# A minibinder against an Mce-associated membrane protein

## The target surface

The binder covered a surface where helices meet strands on the Mce-associated membrane protein from Aeromicrobium sp. Root495. Hydrophobic side chains lined this site, with charged ones around its rim.

Target sequence: MLANVAFLVVQDPSADALSEDEQTALTSAEARVGAMLTFSHSDLQADLSVARSNATGSFQKKYSRLLDSIVASSAGREKVTTRSVVTSAGVERTRGSSVTVLALVRSTTTVGSRKPAAEQLQLRVTLRPVQGQWLISDLRPI

Starting binder, 92 residues: MSKKSKSMLSLVYLFLRIYFKIFALKGRKITPEEAEAFSKFLEEARKSPESRRKAAKEFEEIAKDNKDLLEFFKEMFKVMDEFAKEEEEEEQ

Binder helix 1 ran from target F59 and L139, past L66 and I70, to V80 and V111. Binder helix 4 lay beside target K62, R65, S69 and S73. All structures and effects here came from a prediction model, and real binding may differ. Each mutant was built on, and compared with, the baseline, meaning the best design up to that point. Mutations always refer to binder residues.

## The two contacting helices

Y19→Q, in helix 1, came out far ahead of the starting design in the prediction. The tyrosine had rested against target A75, whereas the glutamine lay on I70. Binder F15 exchanged I70 for target F39, and binder L14 left P141. A slimmer, flexible polar side chain may have let the helix settle better. Q19 was carried forward.

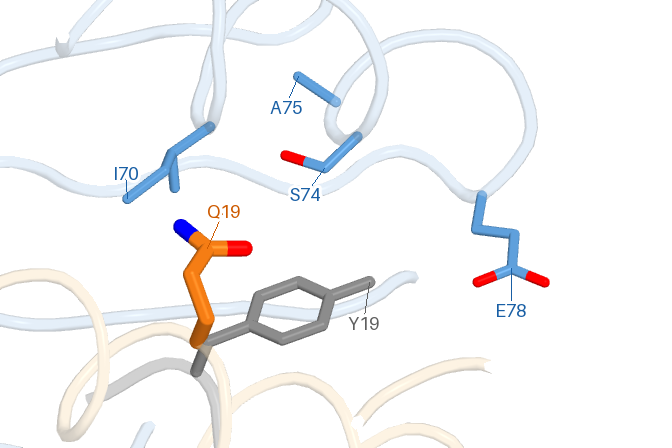
Y19→Q near target I70, S74, A75 and E78, with the old side chain gray, the new one orange and target residues blue. Dashes in these pictures mark polar contacts in a single prediction; some don't hold up in repeat predictions, and the text doesn't count them.

Q19→L + F83→S scored far below the baseline and was discarded. The model could not place this binder reliably, so its contacts were unknown. Binder Q19 had touched target I70, and F83 in helix 4 had covered K62, R65 and L66. Serine is too small to replace that ring, a plausible cause, although the leucine may have contributed.

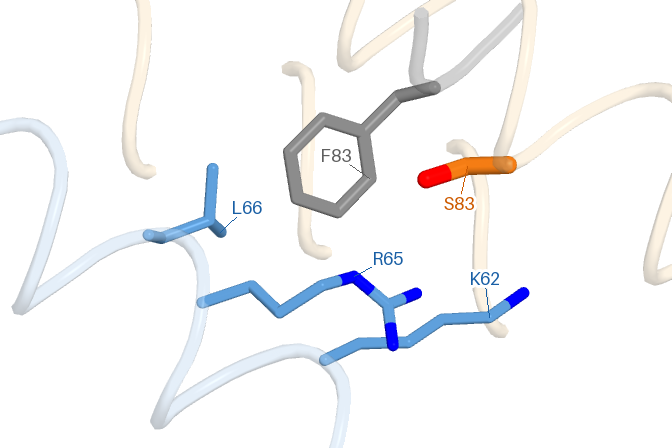
F83→S with target K62, R65 and L66.

L14→Y + E86→Y underperformed by a wide margin in silico, again without a dependable binding geometry. In the baseline, L14 of helix 1 met target L121, and E86 of helix 4 formed a salt bridge with R65. Crowding against the strand, loss of the charge pair, or both could have been responsible. Neither tyrosine was kept.

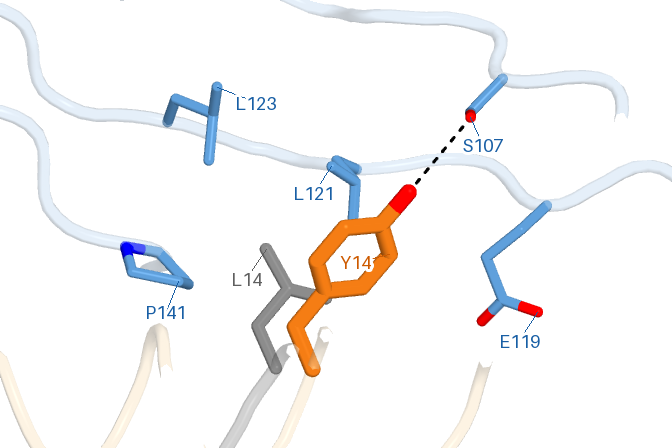
L14→Y with target E119, L121, L123 and P141.

M1→F + E86→P was inferior by the score and was dropped. Neither residue at the binder's N-terminus made lasting contact with the target. Proline removed the salt bridge to target R65 and also tends to disrupt helices, making it the likelier culprit. New hydrogen bonds from binder K21 and E82 apparently did not compensate.

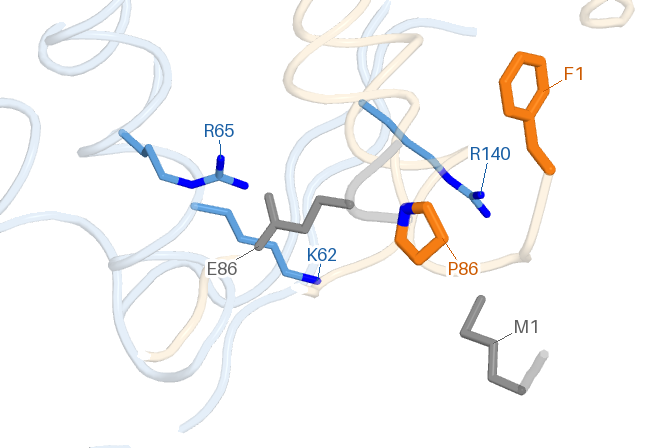
E86→P + M1→F with target K62, R65 and R140.

## The N-terminal end and the strand at R140

K6→R, in the binder's N-terminal loop, scored level with the baseline and was not adopted. Lysine had grazed target D138 and R140, and arginine grazed only R140. The swap preserved the charge at a position with little contact.

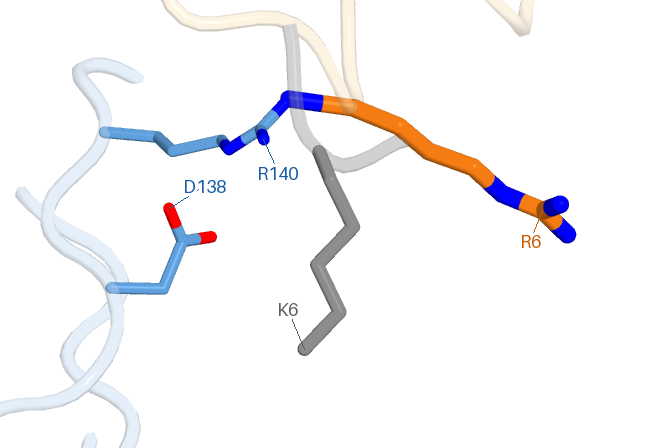
K6→R with target D138 and R140.

S10→D + L11→T, early in helix 1, was predicted to boost binding. Serine had sat against target P141, while aspartate formed a salt bridge with R140. Leucine had contacted F59, Y63 and L66. The smaller threonine retained F59 and hydrogen-bonded to the backbone of L139. Binder L14 also gained target L123 and P141. Polar pairing seemed to suit this strand, and both mutations entered the baseline without their contributions being separated.

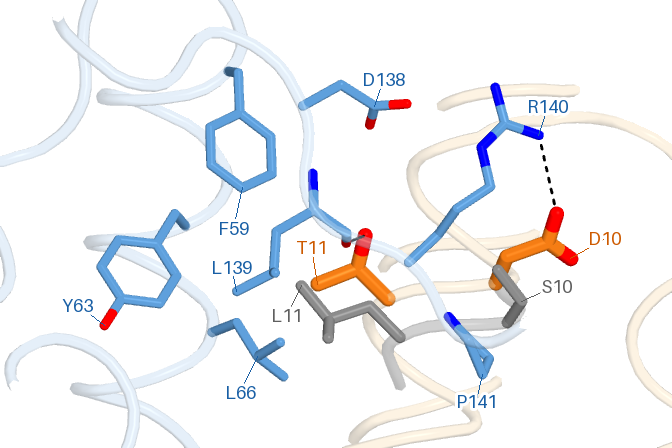
S10→D + L11→T with target F59, Y63, L66, L139, R140 and P141.

## Helix 1 along the target strands

S5→R + K21→V fell far behind in the prediction and was rejected. Loop position 5 only brushed target R140, before and after. In helix 1, K21 had been loosely near target E119, and valine made only glancing contact with T109, A117 and E119. These contacts did little to explain so large a loss. Added positive charge near R140 and its removal near E119 were possible causes.

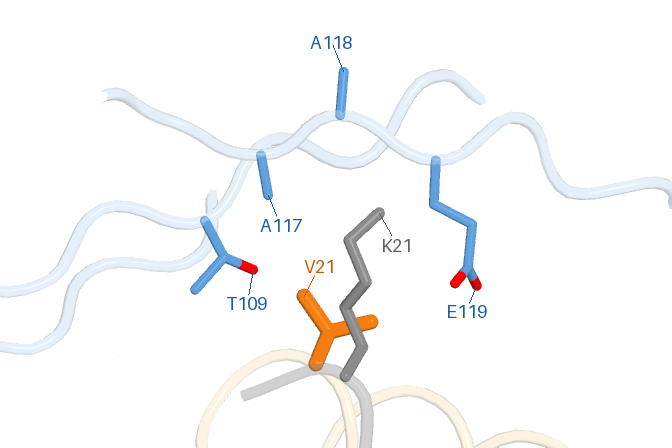
K21→V with target T109, A117 and E119.

I22→T + K26→Q, toward the end of helix 1, left predicted binding essentially unchanged and was not retained. Threonine touched target V80 as isoleucine had. Glutamine lost the lysine's contact and salt bridge with E78, but kept V111 and the backbone hydrogen bond to R114. That salt bridge therefore appeared dispensable.

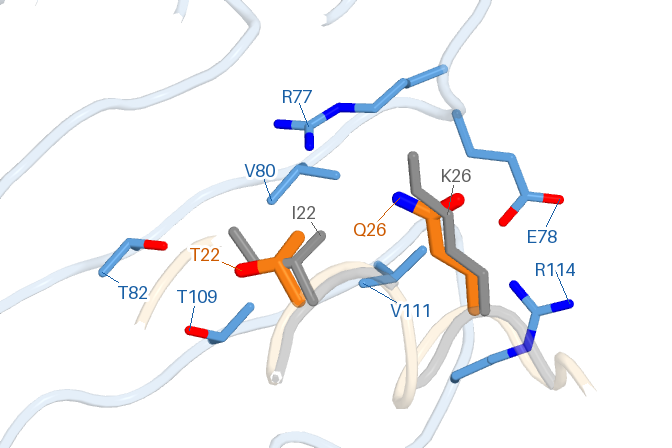
I22→T + K26→Q with target E78, V80, V111 and R114.

K21→R alone tied with the baseline in silico. Where lysine had hardly reached target E119, arginine formed a salt bridge with it, hydrogen-bonded to S107 and T109, and leaned on A117. The cost of ordering and desolvating a long charged side chain may have offset these additions. K21 stayed.

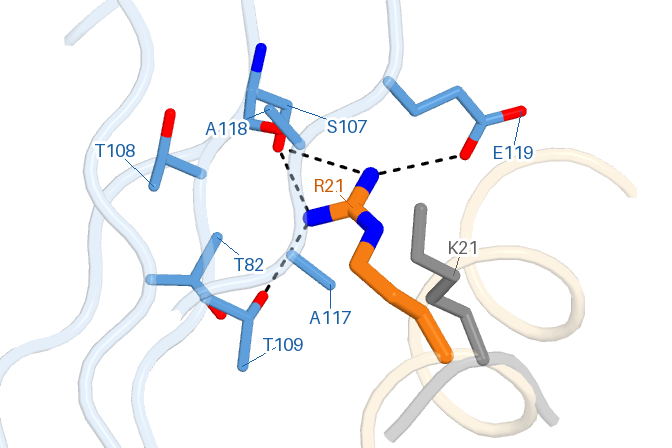
K21→R with target S107, T109, A117 and E119.

T11→L + K21→M was predicted to diminish binding and was set aside. The restored leucine contacted target F59, L66 and L139 but could not make threonine's hydrogen bond, and binder D10 lost its salt bridge to R140. Methionine lay against A117, leaving no positive charge at position 21 near E119. The result was consistent with a benefit from T11, though it did not isolate one.

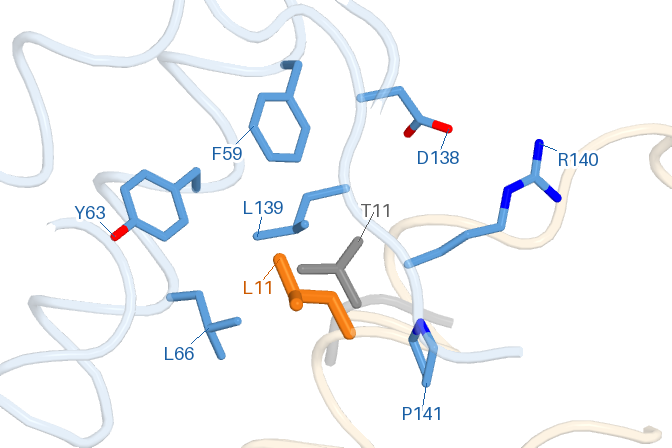
T11→L with target F59, L66, L139 and R140.

Q19→M + I22→K scored below the baseline, which was retained. Methionine kept glutamine's contact with target I70 and added A75. Lysine remained against V80, like isoleucine, and hydrogen-bonded to its backbone. The added contacts did not explain the decline, but burying a charge beside a valine may have been costly.

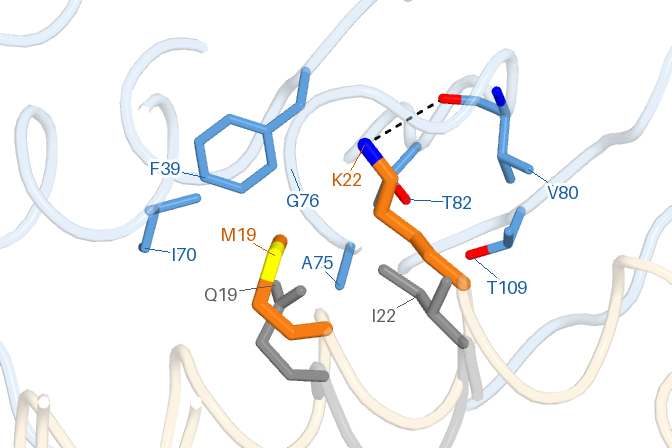
Q19→M + I22→K with target I70, A75 and V80.

## The charged rim and the hydrophobic center

D10→E + E90→K was markedly inferior by the score and was abandoned. The longer glutamate still touched target R140 but lost the salt bridge. In helix 4, K90 put a positive charge beside target K62, where E90 had paired with it. Binder E82 and E87 formed new bridges to R65 and K62, yet these apparently could not offset two broken pairs and a repulsion.

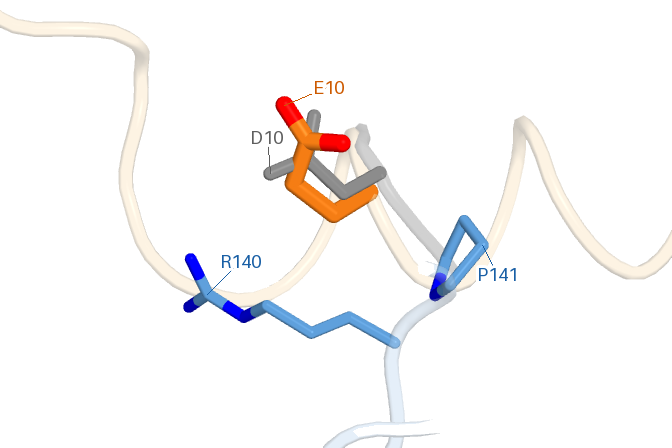
D10→E with target R140 and P141.

R17→K + E86→Y underperformed in silico and was not kept. R17 in helix 1 had skimmed target E119 and L121, while lysine made no persistent contact. Y86 lay against K62 in place of the salt bridge to R65. Every mutant replacing E86 had fared worse, suggesting that the acid mattered, although each carried a second mutation.

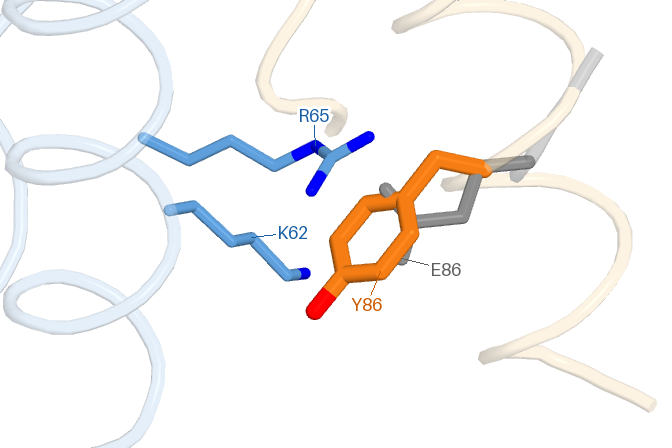
E86→Y with target K62 and R65.

F15→N + E90→D came out far behind in the prediction and was discarded. F15, in the middle of helix 1, had contacted target L37, Y63, L66, L67 and I70. Asparagine reached only L66 and I70, probably leaving this hydrophobic pocket underfilled. The shorter D90 also lost the salt bridge to K62, so the damage could have been shared.

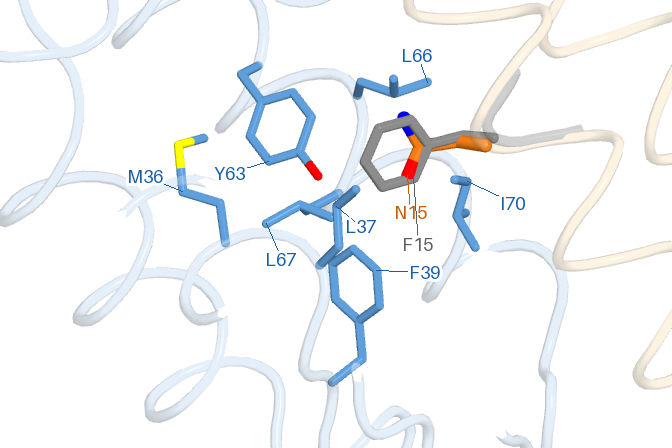
F15→N with target L37, Y63, L66, L67 and I70.

## Both ends of helix 1

M8→F + K26→A outperformed the baseline in silico. Phenylalanine kept methionine's contacts with target F59, K62 and L66 and added Y63, plausibly fitting this aromatic patch better. Alanine gave up E78 and V111 but preserved the hydrogen bond to R114, which used the binder's backbone. Binder S7 gained a backbone hydrogen bond to R140. Both mutations were carried forward, with credit unassigned between them.

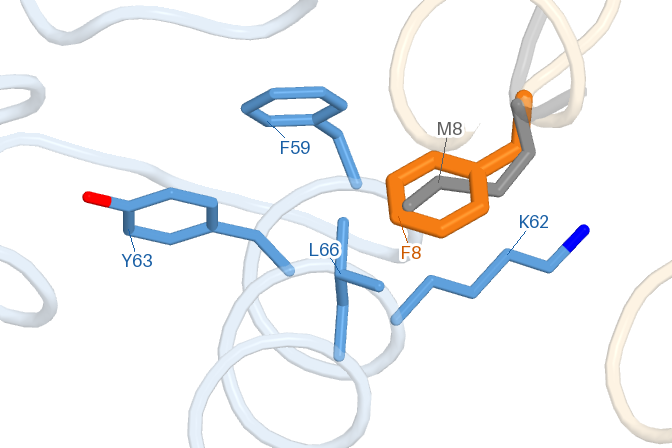
M8→F with target F59, K62, Y63 and L66.

F8→Y + A26→N was predicted to diminish binding sharply and was rejected. Tyrosine hydrogen-bonded to the backbone of target K62 and Y63 but no longer packed against Y63. Asparagine touched V111, while the backbone hydrogen bonds from binder positions 26 and 7 both disappeared. A hydroxyl in the hydrophobic patch may have shifted the helix, though N26 could also have been responsible.

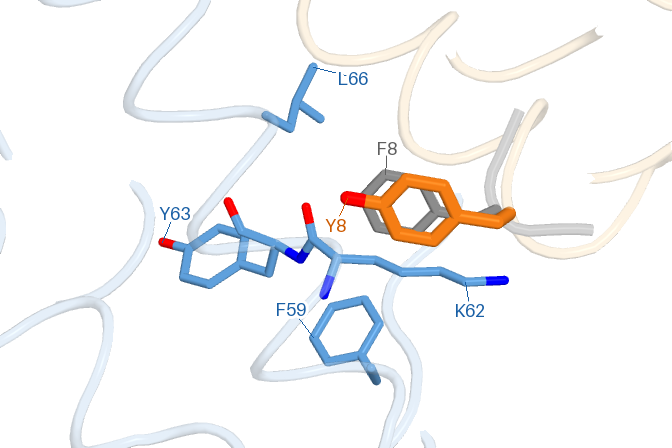
F8→Y with target F59, K62, Y63 and L66.

## What the target wants from a binder

The best design overall combined M8→F, S10→D, L11→T, Y19→Q and K26→A. It scored far above the start, and its interface was modelled with confidence.

Final binder: MSKKSKSFLDTVYLFLRIQFKIFALAGRKITPEEAEAFSKFLEEARKSPESRRKAAKEFEEIAKDNKDLLEFFKEMFKVMDEFAKEEEEEEQ

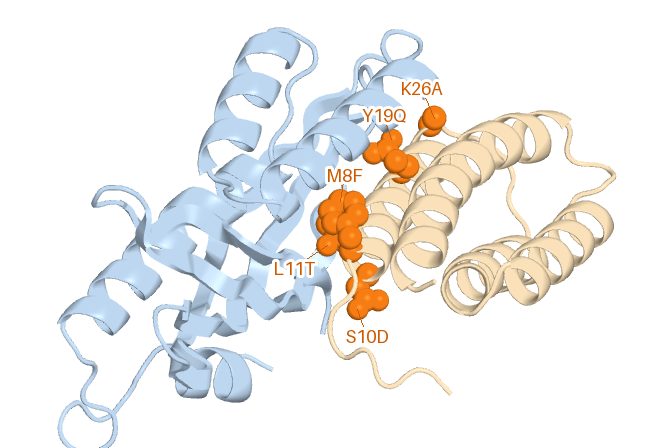
The final complex, with the target pale blue, the binder pale orange and side chains that differ from the start as orange spheres.

The predictions favored a hydrophobic center, with binder F8 against target F59 and Y63, F15 between L37 and I70, L14 on L123 and P141, and F83 over R65 and L66. At position 19, glutamine was preferred to tyrosine, the only gain traced to a single mutation.

Around that center, they favored a short acid at binder position 10 for target R140, a small hydrogen-bonding residue at 11 for the L139 backbone, and glutamates at 86 and 90 for R65 and K62. Lysine or arginine suited position 21 near E119. At 26, alanine sufficed, with the backbone bonding to R114.

Judging from paired mutations, the changes to avoid were polar replacements for the three phenylalanines, tyrosine at 14, proline in helix 4, lysine at 22 or 90, uncharged residues at 21, and removing or resizing the rim acids. Extra contacts alone did not guarantee better predicted binding.